FliL is a protein associated with the bacterial flagellar motor, and the target here was a version from Planctomycetales. This account describes structures and binding outcomes predicted by computation, with nothing measured in an assay.

Target sequence: MNPSPQKKMLRRVGGSLYAWVGLVALVGCGGSSDTKLSAYLEELEFEAPLESVDYVSLGDFRIPLAIRVSDDVREPPIWVRVKFSLLAEVDPQDRKAVNEALKRYDGPLRDAVIRICRRTTPDELSDPRLSAMKARFADAAKPLLGDRRLRQLIIDKFIYEPL

The starting design was a 69-residue helical minibinder: MKGKVKALRKELNAIKDVDEEVVKAFKKKVIKLIREIYAEGPSEEAMELTGELMIMYLEIKKRPAEQAQ

Predicted starting complex, target first:
């Protein structure tokens, strides 16, 4: 089977050969032609090198932010809302443990995410990659969900709205 | 003030290259207009306009460099 429409269930990569391990004899790899073997291995590496990963939703967030552009307390904050989904990329063998940890620590995780958003500076929010915020989310999530279980965090569908 | 906010939105949409100098200059214009709106005093319109301006501030780097329309 292939993963979800983007990963495993829809086999978006056009191949149903994920049960391949070894990658050996389908292409007649007799060791006689390094160019042919190299081409086949490269093609299989495109199909196989995407190691199987799973995604766990850490929640959807809709957070009002009071943004300040200076230290001048006389200036009122500027209100916007951010919306996004937060996903954890995990090895499939860790999916169950991460979900169980999430059930236990969802509250503290949500609190940390909200607090991080509210402390993120306008310039950091303006970064198209949101690198500082993603790093802070990862630092908050790892102690709660398992340091070695999280490959990375993904901020999905990130938008700003008027309040 | 709505007219000035609309003009900045139009300017943002016309930006083709988002190099550092262009970004810095535009963000400075946004902050300047936010302060002009504050000087007119608090109102629900001021909150809406400054929110719209802040979104422009936050989104300028997300535009593809090849086109601004």
């Amino acid at each position: 089977m292939n993963p979800s429409p983007q990963k495993k269930m829809l086999r978006r990569v056009g191949g149903s050969l994920y049960a391949w391990v070894g990658l050996v004899a389908l292409v007649g790899c007799g060791g006689s032609s390094d160019t042919k073997l190299s081409a086949y291995l490269e093609e299989l590496e495109f199909e196989a090198p995407l190691e199987s990963v799973d995604y766990v939703s850490l929640g959807d967030f809709r957070i009002p932010l009071a943004i300040r552009v200076s230290d001048d307390v006389r200036e009122p904050p500027i209100w916007v809302r951010v919306k996004f989904s937060l996903l954890a990329e995990v090895d499939p063998q860790d999916r169950k443990a991460v979900n169980e940890a999430l059930k236990r620590y969802d509250g503290p995780l949500r609190d940390a995410v909200i607090r991080i958003c509210r402390r993120t500076t306008p310039d950091e929010l303006s970064d198209p990659r949101l690198s500082a915020m993603k790093a802070r989310f990862a630092d908050a999530a790892k102690p709660l969900l398992g340091d070695r279980r999280l490959r990375q965090l993904i901020i999905d569908k990130f938008i700003y709205e008027p309040l | 003030m709505k007219g000035k906010v609309k003009a900045l939105r139009k300017e943002l949409n016309a930006i083709k290259d988002v190099d550092e100098e262009v970004v810095k200059a535009f963000k400075k214009k946004v902050i300047k207009l936010i302060r002009e709106i504050y000087a007119e005093g608090p109102s629900e319109e001021a909150m809406e306009l400054t929110g719209e301006l802040m979104i422009m501030y936050l989104e300028i780097k997300k535009r593809p460099a090849e086109q601004a329309q």

The site on FliL took in strand residues I67, I78, W79, V80, Y160 and E161, loop residues including V69, E75, P76, P77, P128 and P162, and a helical patch at P122, D123 and S126. The binder faced it with its second and third helices. Each candidate was made from the current lead, initially the starting design, and compared with it.

## Candidate 1: D17E/I31V

The binder's D17 sat in a loop with no steady target contact, while I31, in helix 2, packed against FliL's V69. Following D17E/I31V, the complex showed greatly impaired predicted binding, and the starting design stayed in place.

E17 remained free, the shorter V31 only grazed V69, and contacts shifted around FliL's helical patch. Thinner packing may have contributed, but hardly explained so large a drop.

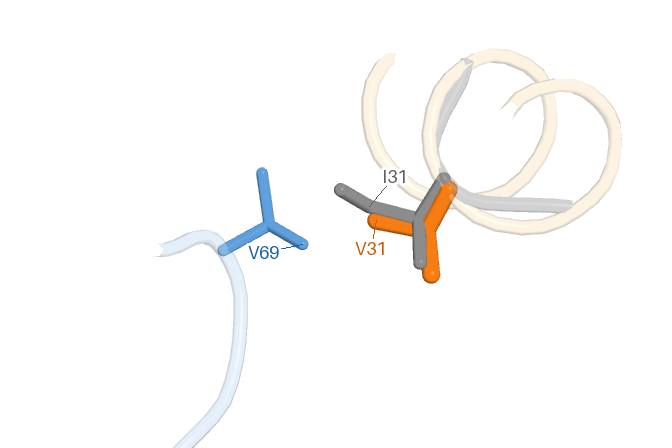
I31V beside FliL's V69, with the old side chain in gray, the new one in orange and target residues in blue. Dashes in these pictures mark polar contacts in a single prediction; some don't hold up in repeat predictions, and the text doesn't count them.

## Candidate 2: D19N/Y38R

D19 was another binder loop residue without a steady partner. Y38, in helix 2, rested on FliL's P76 and hydrogen-bonded to its backbone. The predicted hold on the target was tighter, making this the current lead.

R38 kept those interactions and also bonded to the backbone of P77, while N19 stayed free. Arginine's long reach and multiple hydrogen-bond donors plausibly suited these exposed carbonyls. The binder's K61 also gained a salt bridge to FliL's D123, and neither change was tested alone.

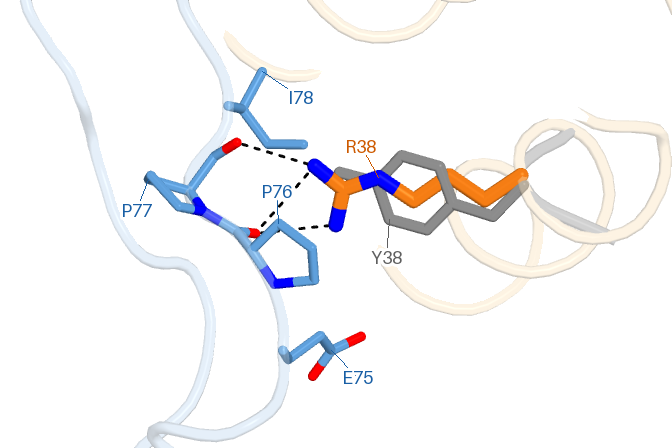
Y38R beside FliL's E75, P76, P77 and I78.

## Candidate 3: R38Q/K61L

The binder's R38 held the backbone of FliL's P76 and P77, while K61, in helix 3, lay against P122, D123 and S126 and formed the salt bridge. R38Q/K61L severely compromised predicted affinity and was dropped.

The binder shifted: Q38 bonded to the backbone of FliL's W79, L61 touched only P122, and the binder's R35 lost its salt bridge to E75. Removing polar anchors at both ends of the site probably let it slide.

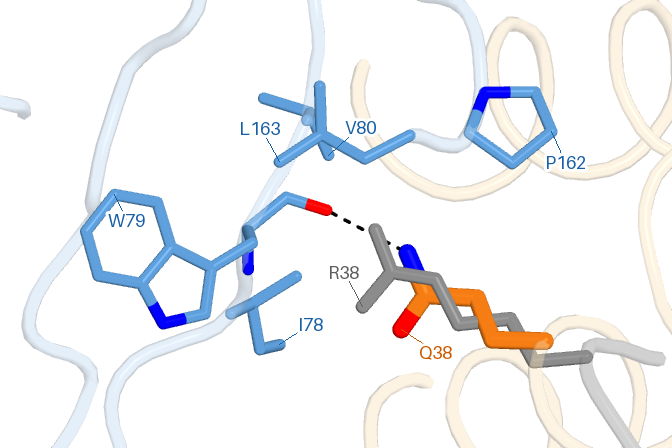
R38Q near FliL's I78, W79, V80, P162 and L163.

## Candidate 4: E52A/L58F

In the binder's third helix, E52 brushed FliL's P162, and L58 packed against P122 and Y160. E52A/L58F was expected to weaken binding sharply, so it was set aside.

No reliable bound arrangement emerged. A rigid phenyl ring may have been too bulky for leucine's space, though a role for E52A could not be excluded.

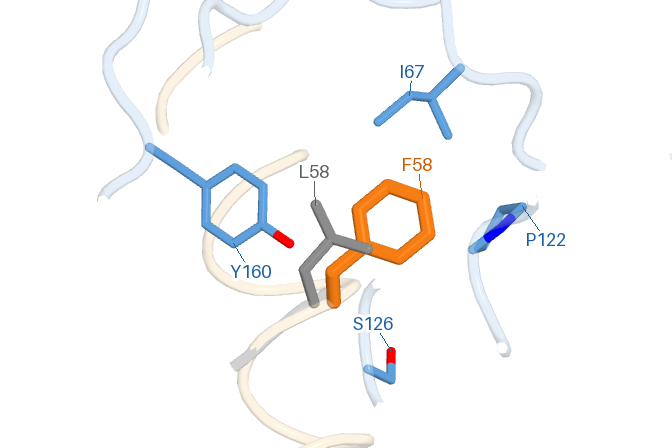
L58F overlaid on the current lead's pose, among FliL's I67, P122, S126 and Y160.

## Candidate 5: I55E/K62E

Also in helix 3, I55 lay against FliL's V80, Y160, E161 and P162, and K62 against S126 and P128. Applied to the current lead, I55E/K62E strongly disfavored predicted binding and was discarded.

The model could not place this binder with confidence. Glutamate at 55 would put a charge on a largely nonpolar patch beside the acidic E161, a likely penalty. Reversing the charge at 62 may have added to it.

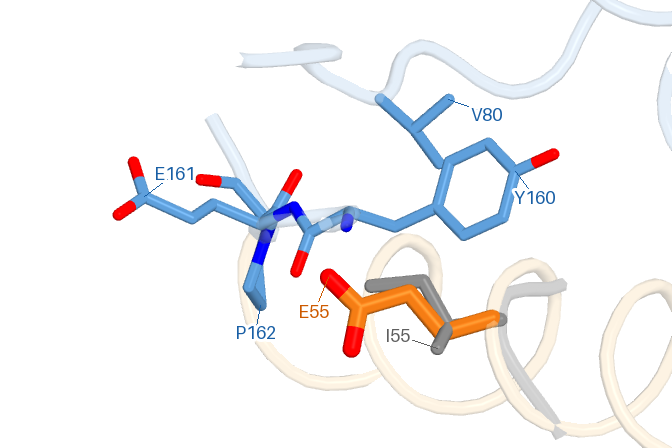
I55E overlaid on the current lead's pose, beside FliL's V80, Y160, E161 and P162.

## Candidate 6: M54D/K62L

The binder's M54 nestled among FliL's I67, V69, I78 and V80, while K62 touched S126 and P128. Under M54D/K62L, the modelled interface became much weaker, and the current lead stood.

There was no dependable pose to inspect. A short, charged aspartate would be a poor substitute for flexible methionine in that hydrophobic cluster, although K62L could have shared the blame.

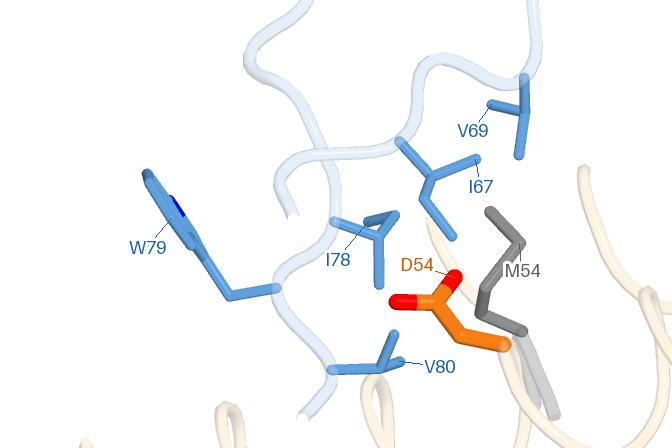
M54D overlaid on the current lead's pose, among FliL's I67, V69, I78, W79 and V80.

## Candidate 7: D17E/I34V

The binder's D17 still had no steady partner, and I34, in helix 2, packed against FliL's I78. Following these changes, the complex showed improved predicted binding and became the current lead.

V34 kept the I78 contact, and E17 stayed off the target. The binder's K27 gained a hydrogen bond to the backbone of FliL's V69, and Y57 settled against that residue, while T50 left I78. A smaller side chain at 34 may have allowed closer seating, but its effect was not isolated.

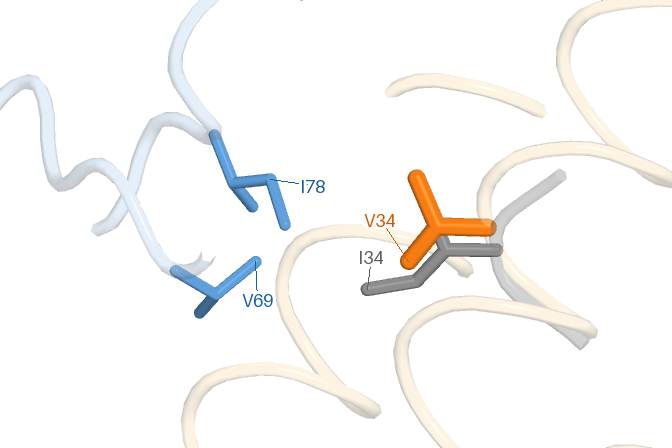
I34V beside FliL's V69 and I78.

## Candidate 8: R38N/K61L

The binder's R38 bonded to the backbone of FliL's P76 and P77, and K61 paired with D123. The computed hold on the target was looser with R38N/K61L, which was not kept.

N38 scarcely reached P76, L61 touched only S126, and the binder's K27 lost its backbone bond. Asparagine was probably too short for this loop, and leucine could not form a salt bridge.

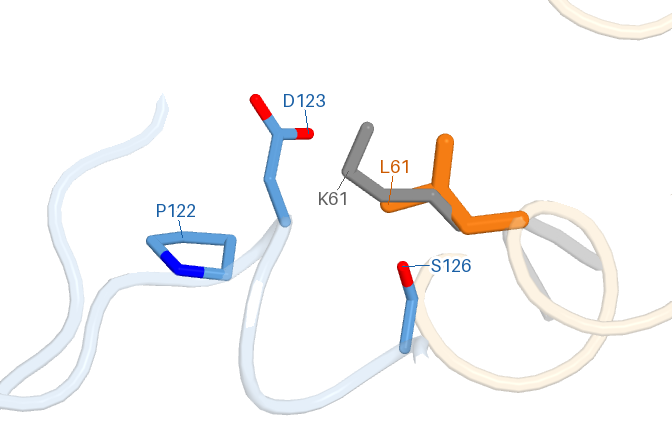
K61L beside FliL's P122, D123 and S126.

## Candidate 9: I31V/E48Q

The binder's I31 packed against FliL's V69, and E48, in helix 3, against P162. I31V/E48Q left predicted affinity about the same, so the current lead was retained.

Q48 only skimmed P162, but V31 stayed in contact with V69 this time. Valine evidently could serve here, suggesting that candidate 1's drop depended on the surrounding design.

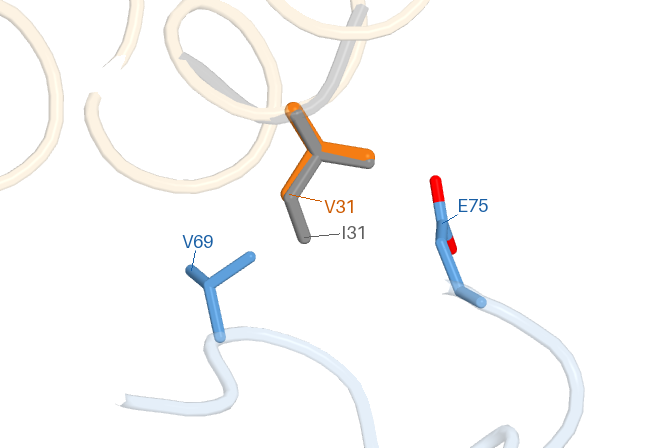
I31V near FliL's V69 and E75.

## Candidate 10: K16E/E48Q

K16 sat in a binder loop with no lasting target contact, while E48 touched FliL's P162. K16E/E48Q was expected to leave binding roughly as it was, and was not adopted.

E16 found no partner, and Q48 again drew back from P162. Neither the loop's charge nor that peripheral contact seemed to matter much.

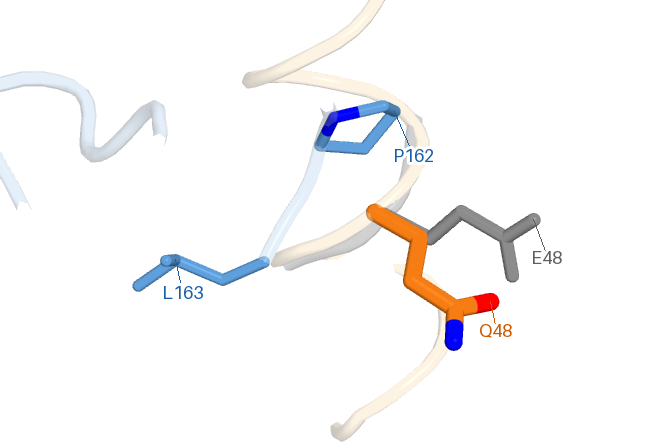
E48Q beside FliL's P162 and L163.

## Candidate 11: E48Q/P64L

The binder's E48 rested on FliL's P162, and P64, late in helix 3, had no steady target contact. Applied to the current lead, E48Q/P64L favored predicted binding, and both changes were carried forward.

The contacts offered no explanation, since Q48 hardly met P162 and L64 stayed clear of the target. E48Q had appeared in two neutral candidates, which hinted at P64L. Replacing proline may have steadied the end of the helix.

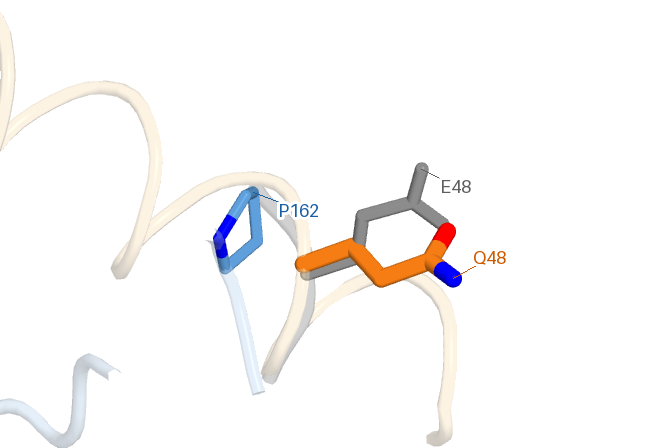
E48Q beside FliL's P162.

## Candidate 12: I55L/Y57E

The binder's I55 packed against FliL's Y160, E161 and P162, and Y57 against V69. Under I55L/Y57E, the predicted interface became far weaker, and the pair was rejected.

No trustworthy pose was found. Glutamate would bring a charge next to the nonpolar V69, while leucine's different branching might fit poorly at 55. Either could have been responsible.

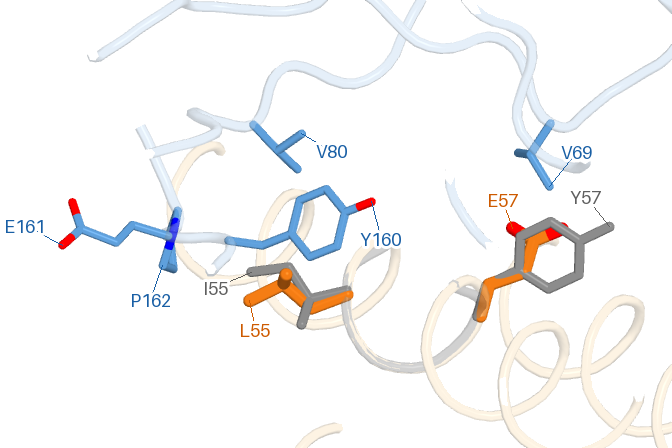
I55L/Y57E overlaid on the current lead's pose, near FliL's V69, V80, Y160, E161 and P162.

## Candidate 13: Y57L/K61R

The binder's Y57 leaned on FliL's V69, and K61 lay across P122, D123 and S126. Following Y57L/K61R, the complex showed essentially unchanged predicted binding, and the current lead stayed.

L57 made only glancing contact with V69, and the binder's K27 lost its packing there. R61 gave up lysine's packing but preserved the D123 salt bridge, suggesting that charge was what counted most at 61.

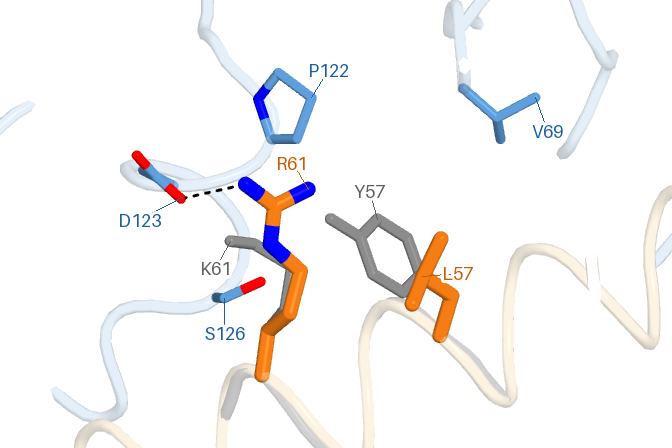
Y57L/K61R near FliL's V69, P122, D123 and S126.

## Candidate 14: G51P/L58I

G51, within the binder's third helix, lightly touched FliL's I78, W79 and V80, while L58 packed against P122 and Y160. The predicted hold was much looser with G51P/L58I, and neither change was kept.

P51 met P162, and I58 retained only Y160. The binder's M47 came off W79, and I55 off P162. Proline probably distorted the helix, and isoleucine may have lacked the shape to reach P122.

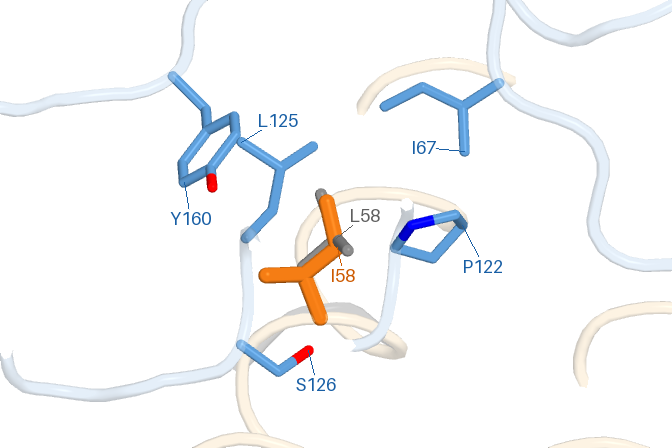
L58I among FliL's I67, P122, L125, S126 and Y160.

## Candidate 15: R38F/Q69I

The binder's R38 bonded to the backbone of FliL's P76 and P77, while its terminal Q69 had no steady partner. R38F/Q69I compromised predicted affinity and was dropped.

F38 still packed against P76 but could not donate side-chain hydrogen bonds. New packing, of the binder's I69 on P128 and T50 on I78, apparently did not make up for them.

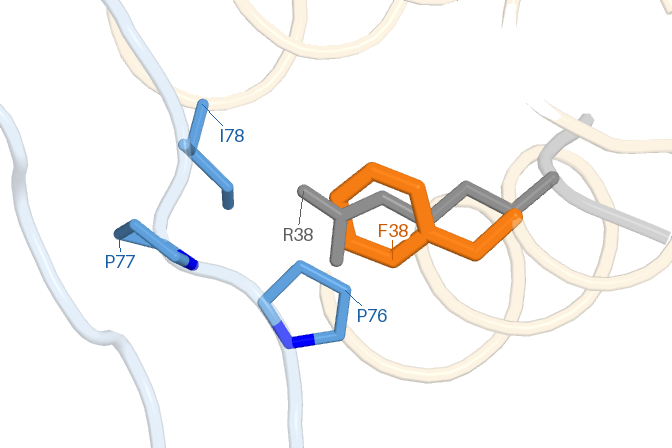
R38F beside FliL's P76, P77 and I78.

## Candidate 16: R35Y/R38Y

In helix 2, R35 formed a salt bridge with FliL's E75, and R38 gripped the neighboring backbone. R35Y/R38Y was expected to weaken binding substantially, leaving the current lead in place.

Y35 merely packed against E75, while Y38 touched P76 and bonded only to P77's backbone. Losing the charge pair and part of the backbone grip likely loosened the hold on this loop.

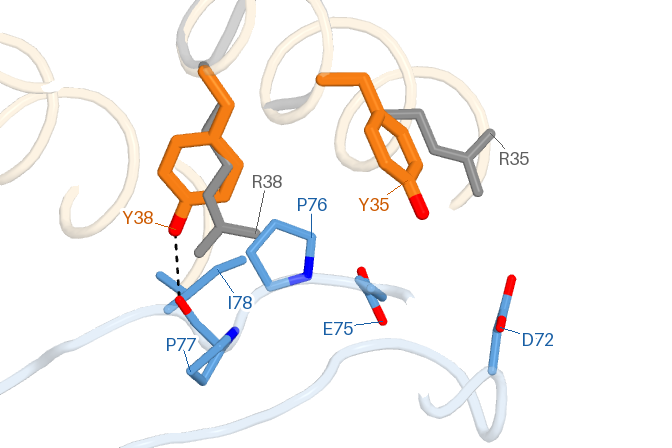
R35Y/R38Y near FliL's D72, E75, P76, P77 and I78.

## Candidate 17: G51L/K62I

The binder's G51 sat close to FliL's I78, W79 and V80, and K62 touched S126 and P128. Applied to the current lead, G51L/K62I heavily disfavored predicted binding and was discarded.

The binder had no convincing placement. Leucine may have collided with the strand where glycine had left room, though the loss of lysine at 62 again clouded the picture.

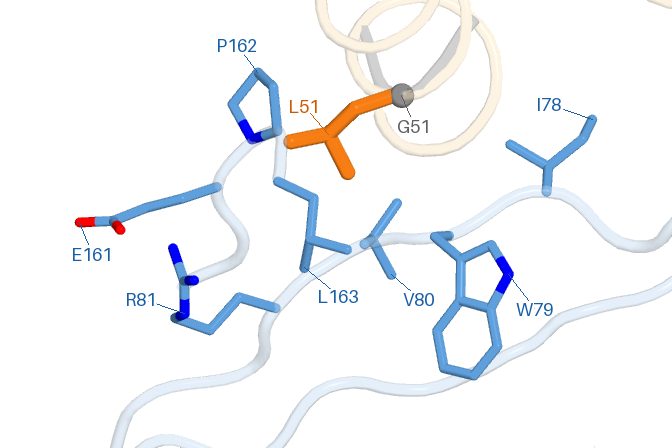
G51L overlaid on the current lead's pose, near FliL's I78, W79, V80, E161 and P162.

## The final design

Candidate 11 was the best overall, carrying D17E/D19N/I34V/Y38R/E48Q/P64L. Its predicted binding was far better than the starting design's, and its interface was modelled with confidence.

Final sequence: MKGKVKALRKELNAIKEVNEEVVKAFKKKVIKLVREIRAEGPSEEAMQLTGELMIMYLEIKKRLAEQAQ

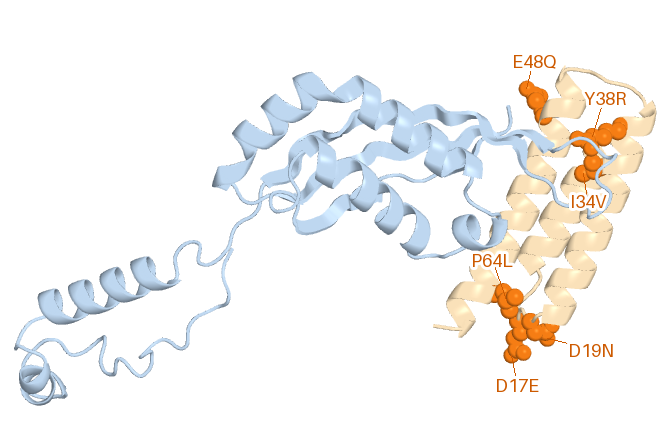
The final complex, with FliL in pale blue, the binder in pale orange and side chains that differ from the start as orange spheres.

## What FliL wants from a binder

The predictions favored a hydrophobic center on the binder's third helix: M54 against FliL's I67, V69, I78 and V80, I55 against Y160 and P162, and L58 between P122 and Y160. Around it, modest nonpolar side chains at binder positions 31 and 34 covered V69 and I78, and M47 covered W79.

At the edges, they favored long, positively charged side chains on the binder: R35 for FliL's E75, R38 for the backbone of P76 and P77, and lysine or arginine at 61 for D123. The binder's K62, against S126 and P128, was worth keeping too, though it was only ever replaced alongside changes in the center.

The modelled results argued against acidic residues at binder positions 54, 55 and 57, reshaping L58, putting leucine or proline in place of G51, and trading the charged anchors for neutral side chains. Because changes came in pairs, these were patterns across candidates rather than verdicts on single residues.